# Shaping a nanobody against a DUF7683 domain

The surface this nanobody covers is a set of strands and neighbouring loops on a DUF7683 domain-containing protein from Bacteroidota. It mixes aromatic and other hydrophobic side chains with acidic groups and exposed backbone.

Target sequence: METEVQRLISWFDKETDSLISEYNIEVLISLDELKTIFDPYPDDPLMYMVYDISPEIGVSLNKYFPFSFDFEKYSYQLDCFTAGT

Starting nanobody sequence: QVQLQESGGGLVQAGGSLRLSCAASGRTFSLYNMGWFRQAPGKEREFVAAIDSSGDSTYDADSVKGRFAISRDNAKNTVYLQMNSLKPEDTAVYYCAAARLDIEALISGIANYWGQGTQVTVSS

Here is the predicted structure of the unmutated complex.
Amino acid sequence: METEVQRLISWFDKETDSLISEYNIEVLISLDELKTIFDPYPDDPLMYMVYDISPEIGVSLNKYFPFSFDFEKYSYQLDCFTAGT
Amino acid sequence: QVQLQESGGGLVQAGGSLRLSCAASGRTFSLYNMGWFRQAPGKEREFVAAIDSSGDSTYDADSVKGRFAISRDNAKNTVYLQMNSLKPEDTAVYYCAAARLDIEALISGIANYWGQGTQVTVSS
Repeated sequence: METEVQRLISWFDKETDSLISEYNIEVLISLDELKTIFDPYPDDPLMYMVYDISPEIGVSLNKYFPFSFDFEKYSYQLDCFTAGT
Repeated sequence: QVQLQESGGGLVQAGGSLRLSCAASGRTFSLYNMGWFRQAPGKEREFVAAIDSSGDSTYDADSVKGRFAISRDNAKNTVYLQMNSLKPEDTAVYYCAAARLDIEALISGIANYWGQGTQVTVSS
């Protein structure tokens, strides 16, 4: 049974660990495409857990949508939350 | 980012009590519903207790109702599981979980973050 979620990129200041912003990518890339890029944990086939975005993963994501990463200043994660309630 | 670290596990005699703690790091603790799960050897992970992000509502599995109490202290970024009247069948690894998901999804075992677990062993 699937739970309705919205997928997003979250990024954090590397010095303060403060959330800078979130960018909803639900309509930009499918779960199947995300699975190809992130190789989900065996226990998390629907990618409900948080996944770190490395520079290599950032390049792969940019094949699907434009996004300006600055890995020197920020750490990035793929996350999800319950949509529209 | 949220990182979860459980503590407070150990060996205790049947009828005894333990309090588990789960320290959460990160600025977003107050946004998360929190839960405790447990897994005994050879069994699937099962829900124990959950608390909503505000702390106003708590949920308990039937097997622990009246014996375990979940609570949270948002000032300390910590969630607790008070375990009383412990039984040998409570022996398990206990996991903390955090979710920006519906509380029903968390109760079903879906979460954004999981801790590494702390062992609780109840001797007869």

The nanobody begins by engaging mainly through CDR3, its third binding loop, with help from its framework residues Gln1 and Trp114. Every structure and binding effect described here, however believable, is computed rather than measured. Each step changes the parent, meaning the best nanobody so far. Target residues are always marked as such, and all others belong to the binder.

## 1. Y32K+D102W

What happens when CDR1 trades a tyrosine for lysine while CDR3 trades an aspartate for tryptophan?

Prediction: The modelled interaction gets weaker, and the starting design remains the parent. Tyr32 only grazes target Asp79, whereas Asp102 rests against target Thr82 and hydrogen-bonds to it through its own backbone. The variant has no reliable pose. A bulky indole may fit poorly at 102, but the two effects cannot be separated.

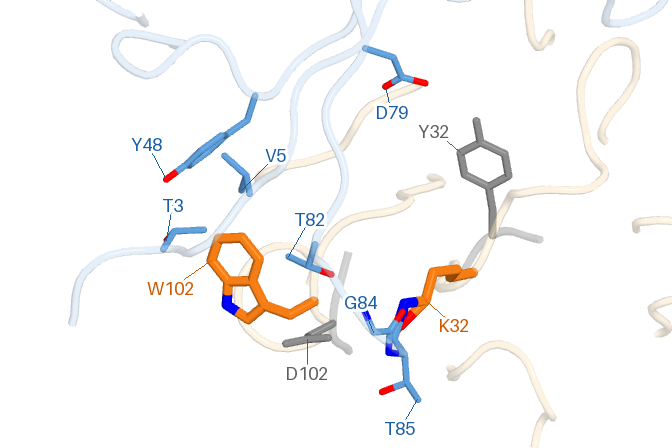
Y32K+D102W, with old side chains in gray, new ones in orange and target residues, including Asp79 and Thr82, in blue. In every panel, a dashed line is a polar contact in that particular model; the text goes by what most predictions agree on, which may be fewer bonds.

## 2. R100N+Y113D

How does CDR3 respond to asparagine at 100 and aspartate at 113?

Prediction: This pair comes out far behind and is dropped. Arg100 forms a salt bridge with target Glu22, lies against target Phe81 and shares a backbone hydrogen bond with target Thr82. Tyr113 covers target Val50. The variant cannot be placed with confidence, but asparagine lacks the charge for that bridge, and aspartate is a poor partner for valine. Either could be costly.

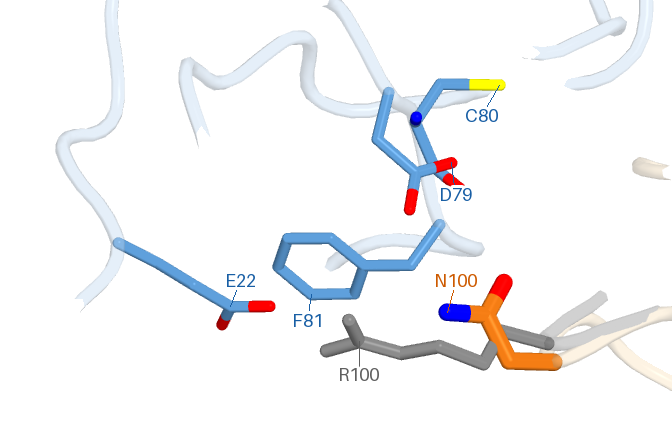
R100N laid onto the parent's pose, near target Glu22 and Phe81.

## 3. L101H

What does histidine do in place of the CDR3 leucine at 101?

Prediction: Affinity is predicted to be lower, so leucine stays. Leu101 sits against the ring of target Phe81. No dependable pose emerges with histidine, whose flat, more polar side chain probably suits this greasy contact less well.

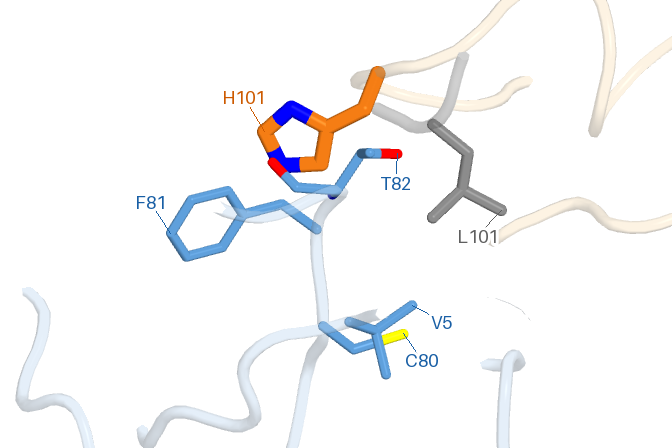
L101H overlaid on the parent's pose, with target Val5, Cys80 and Phe81.

## 4. A105R

Suppose the small alanine at 105 in CDR3 becomes arginine: which way does the model move?

Prediction: The modelled interface improves, and this variant becomes the parent. Ala105 hardly reaches target Thr3, while Arg105 lies against target Tyr48. Leu101 also gains contacts with target Tyr48 and Cys80. The longer side chain seems to supply packing that alanine cannot, and may help the nearby loop settle.

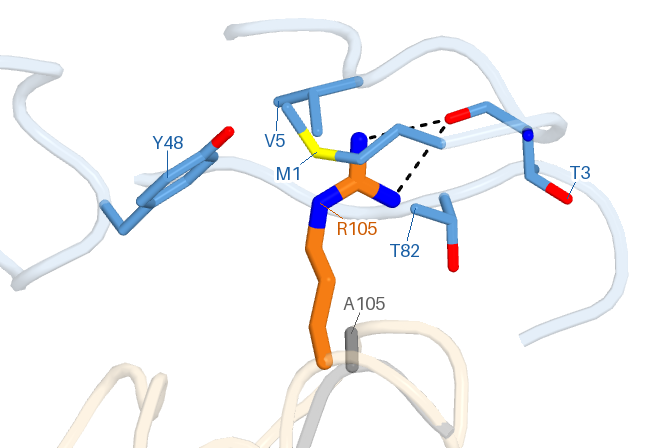
A105R with target Thr3, Val5 and Tyr48.

## 5. D102Y

What follows when tyrosine replaces the CDR3 aspartate at 102?

Prediction: The variant is predicted to bind much more weakly and is set aside. The parent's Asp102 hydrogen-bonds through its backbone to target Thr82. Tyrosine has the same backbone, yet yields no trustworthy pose. Its large ring may keep the loop from lying where that bond can form.

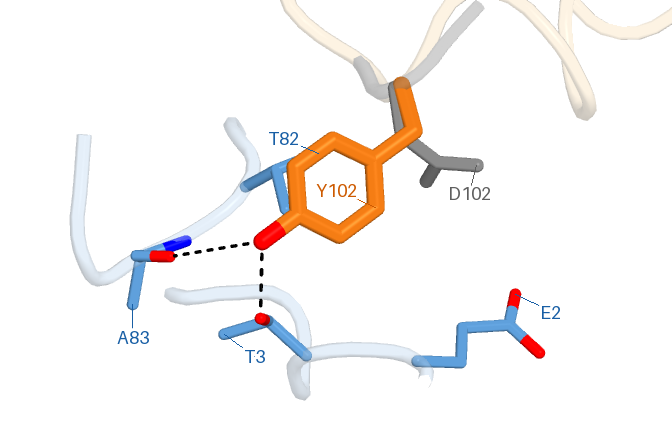
D102Y beside target Thr3 and Thr82.

## 6. R27E+D102Y

And if that tyrosine comes with a charge reversal in CDR1?

Prediction: The modelled interaction again gets far weaker, and the parent stands. Arg27 touches target Phe12 and forms salt bridges with target Glu22 and Asp79, while Asp102 bonds to target Thr82. The new contacts are uncertain. Glutamate cannot make those bridges, but D102Y is already very damaging alone, so this pair says little about position 27.

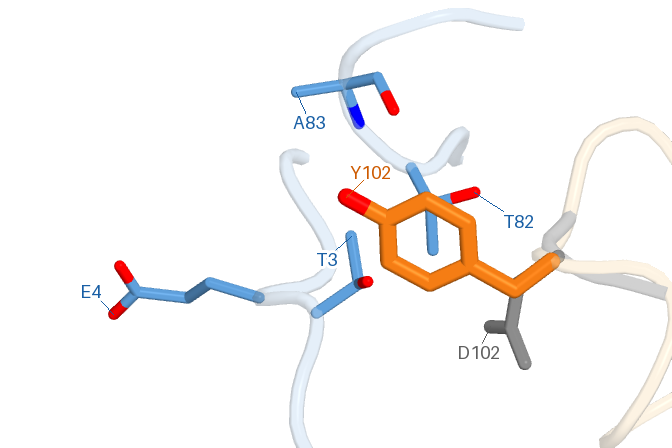
D102Y superimposed on the parent's pose, near target Thr3, Thr82 and Ala83.

## 7. N112W

How does tryptophan fare at 112, toward the end of CDR3?

Prediction: The modelled interface deteriorates sharply, so asparagine is retained. Asn112 hydrogen-bonds to the backbone of target Tyr48 and Cys80, bonds to target Asp79, and pairs backbone to backbone with target Val50. Its compact amide can both donate and accept hydrogen bonds. Tryptophan, which gives no convincing pose, probably matches neither that chemistry nor the available space.

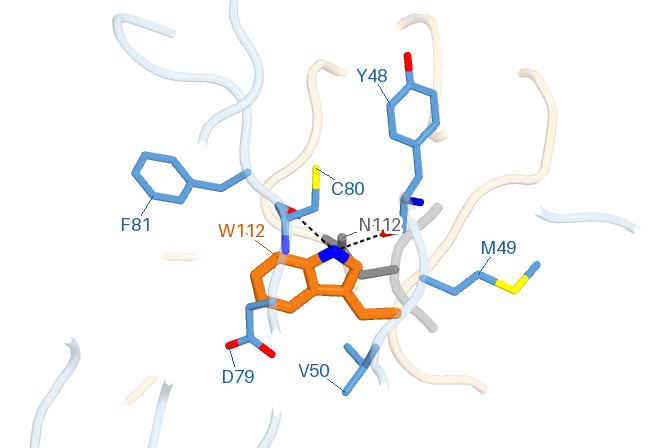
N112W among target Tyr48, Val50, Asp79 and Cys80.

## 8. L101S

What is the effect of a small, polar serine at CDR3 position 101?

Prediction: Predicted affinity is much lower, and the change is discarded. In this parent, Leu101 nestles against target Tyr48, Cys80 and Phe81. Serine offers little nonpolar surface, and its variant finds no secure placement. Together with the histidine result, this suggests a need for hydrophobic packing here.

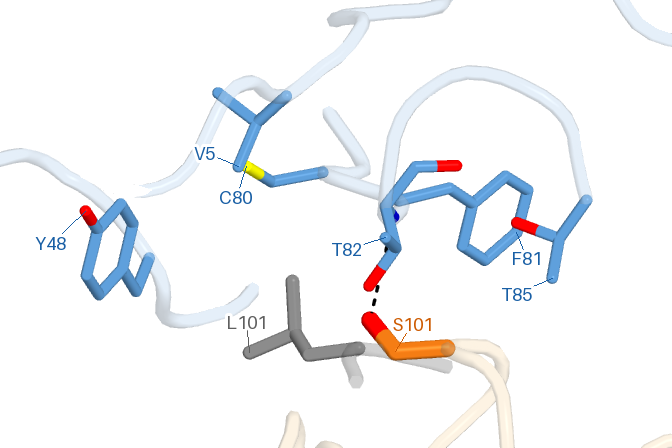
L101S with target Tyr48, Cys80 and Phe81.

## 9. R27E+R105L

What if two arginines are replaced, by glutamate in CDR1 and leucine in CDR3?

Prediction: This design is predicted to bind far more tightly, and both changes pass into the new parent. Position 27 leaves target Phe12, Glu22 and Asp79, and instead touches target Ser18 and hydrogen-bonds to the backbone of target Leu19. Position 105 shifts from target Tyr48 to target Thr3, whose methyl group is a plausible partner for leucine.

Meanwhile, Leu101 loses its contacts with target Tyr48 and Cys80, and Asn112 loses its bond to target Asp79. With so much given up, the contacts alone do not explain the size of the gain, and neither change can claim it separately.

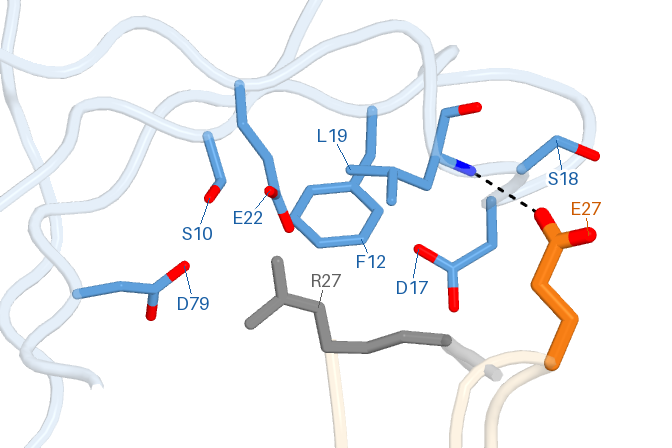
R27E with target Phe12, Ser18, Leu19, Glu22 and Asp79.

## 10. A111Q+N112D

Where do glutamine at 111 and aspartate at 112, side by side in CDR3, leave the design?

Prediction: It comes out far behind the parent, and neither change is kept. Ala111 only brushes target Tyr48 and Met49, while Asn112 bonds to the backbone of target Tyr48, Val50 and Cys80. The variant's pose is unresolved. Aspartate has asparagine's shape but lacks its side-chain hydrogen-bond donor, a plausible cause, although the larger glutamine may contribute.

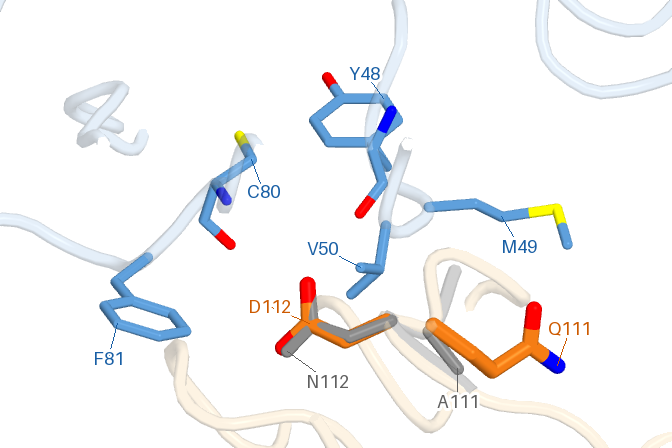
A111Q+N112D laid onto the parent's pose, beside target Tyr48, Met49, Val50 and Cys80.

## 11. N112M

What about a flexible methionine at 112 on its own?

Prediction: The modelled interaction becomes much weaker, and Asn112 stays. Methionine gives no reliable pose, and its side chain cannot reproduce the amide's bonds to the backbone of target Tyr48 and Cys80. Since both a flexible chain and a rigid ring do poorly, lost hydrogen bonding is a likelier common cause than bulk alone.

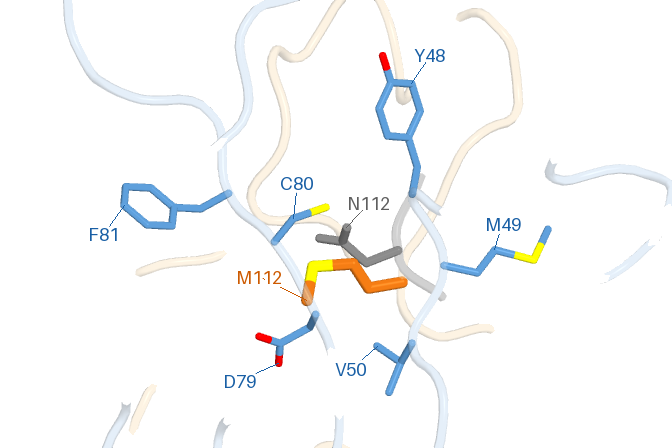
N112M among target Tyr48, Val50 and Cys80.

## 12. A111Y

How does the model respond when the CDR3 alanine at 111 grows into tyrosine?

Prediction: Far lower predicted affinity leaves the parent unchanged. Ala111 makes only glancing contact with target Tyr48 and Met49, and the tyrosine variant cannot be confidently positioned, so contacts do not explain the loss. Perhaps the loop needs a small residue here to hold its shape.

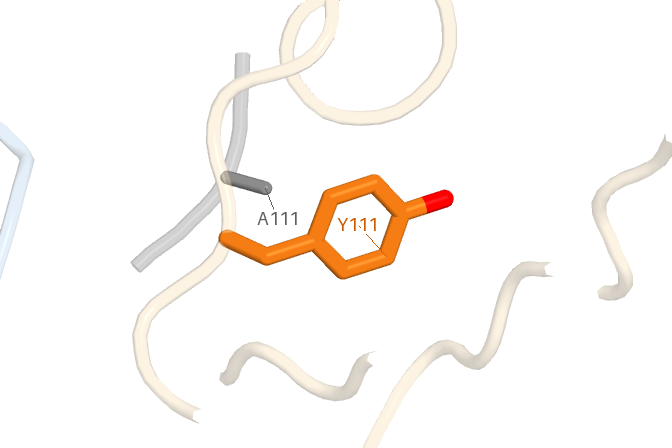
A111Y, with no target residue close enough to be drawn.

## 13. R100I+I110V

What comes of two branched hydrophobic replacements in CDR3, isoleucine at 100 and valine at 110?

Prediction: The modelled interface deteriorates greatly, and the pair is dropped. Besides its contacts with target Glu22, Phe81 and Thr82, Arg100 in this parent bonds to the backbone of target Thr85. Ile110 leans on target Tyr48. No clear pose shows the replacements at work, but isoleucine cannot form the salt bridge, and the shorter valine may lose packing. Their shares are unknown.

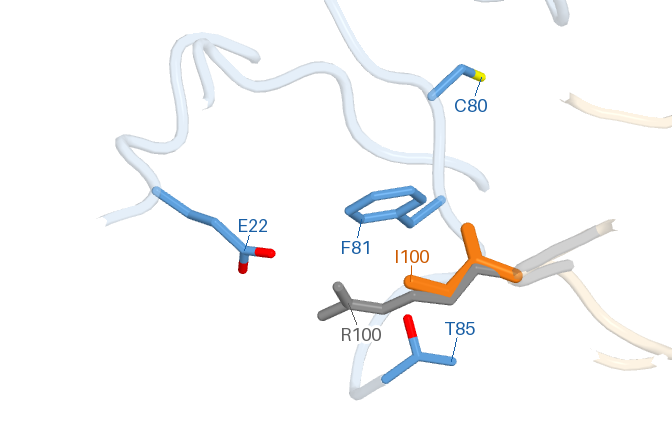
R100I overlaid on the parent's pose, with target Glu22, Phe81 and Thr85.

## 14. R100Y+D102W

How do aromatic rings at both 100 and 102 affect CDR3?

Prediction: The nanobody is predicted to bind far more weakly, so neither is adopted. Tyrosine could in principle cover target Phe81, but it cannot replace Arg100's charge pairing with target Glu22. Tryptophan adds bulk where Asp102 meets target Thr82. With two changes and no dependable pose, both explanations remain inferences.

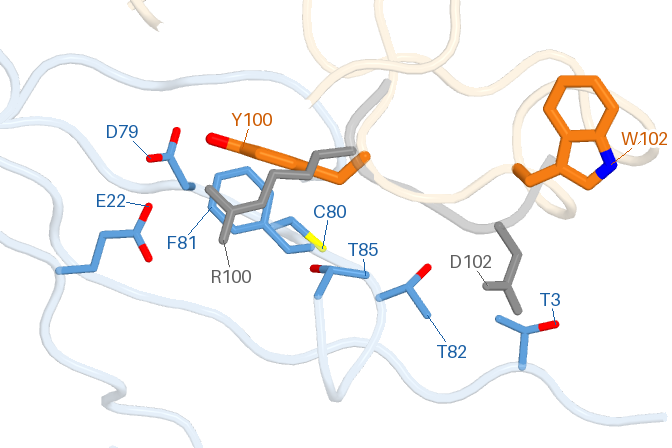
R100Y+D102W superimposed on the parent's pose, near target Glu22, Phe81 and Thr82.

## 15. L105G

What happens with glycine at CDR3 position 105?

Prediction: Glycine comes out far behind in the prediction, and leucine is kept. Packing against target Thr3 dwindles to a faint touch. Gln1 gains contact with target Gln77, and Asn112 regains its bond to target Asp79, but these do not compensate. This single change suggests that leucine matters for its packing, for limiting loop flexibility, or both.

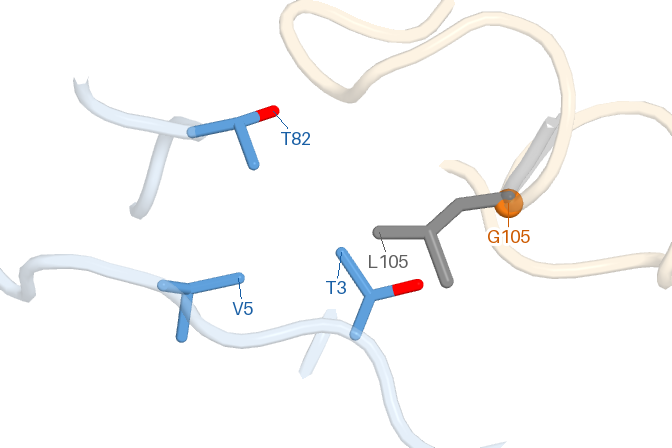
L105G with target Thr3, Val5 and Thr82.

## 16. D102T+L105S

What do two small hydroxyl-bearing residues, threonine at 102 and serine at 105, do in CDR3?

Prediction: The modelled interaction gets much weaker, and the parent is retained. Thr102 preserves aspartate's packing and backbone hydrogen bond with target Thr82. Ser105, unlike leucine against target Thr3, makes no lasting contact. That points toward position 105, in line with the glycine result, though a cost from threonine is not excluded.

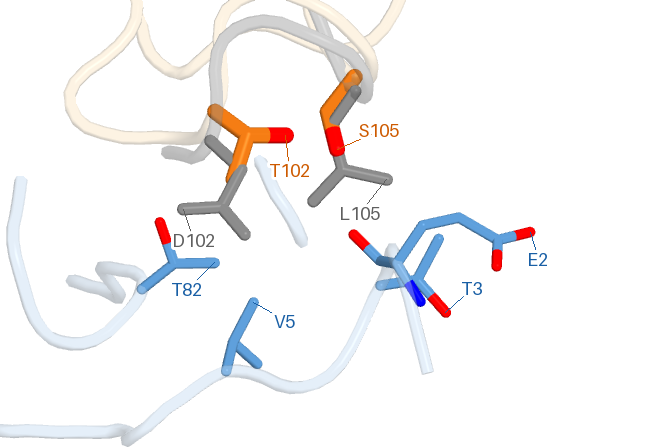
D102T+L105S beside target Thr3, Val5 and Thr82.

## The resulting design

The best design overall comes from step 9. It differs from the start by R27E+A105L, has a confidently modelled interface and is predicted to bind far more tightly.

Final nanobody sequence: QVQLQESGGGLVQAGGSLRLSCAASGETFSLYNMGWFRQAPGKEREFVAAIDSSGDSTYDADSVKGRFAISRDNAKNTVYLQMNSLKPEDTAVYYCAAARLDIELLISGIANYWGQGTQVTVSS

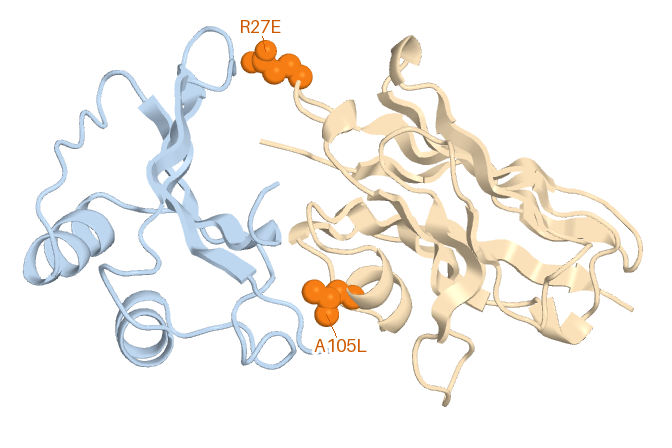
The whole final complex, with the target in pale blue, the binder in pale orange and the side chains that differ from the start as orange spheres.

## What does this target want from a binder?

The predictions favor a CDR3 that combines hydrogen bonds to the target's backbone with hydrophobic packing. They favor arginine at 100, reaching target Glu22, Phe81, Thr82 and Thr85, and asparagine at 112, bonding to the backbone of target Tyr48, Val50 and Cys80. Leucine is preferred at 101 against target Phe81 and at 105 against target Thr3, with a compact aspartate at 102 beside target Thr82.

Ile110, Tyr113 and Trp114 cover target Tyr48, Val50 and Met49 respectively, although none is tested alone. In CDR1, Glu27 and Thr28 meet the target loop around Leu19, with glutamate favored only as tested alongside Leu105.

The predictions argue against polar replacements at 101, aromatic bulk at 102 or 111, very small residues at 105 and loss of the amide at 112. They also disfavor replacing Arg100, though that evidence comes entirely from paired changes.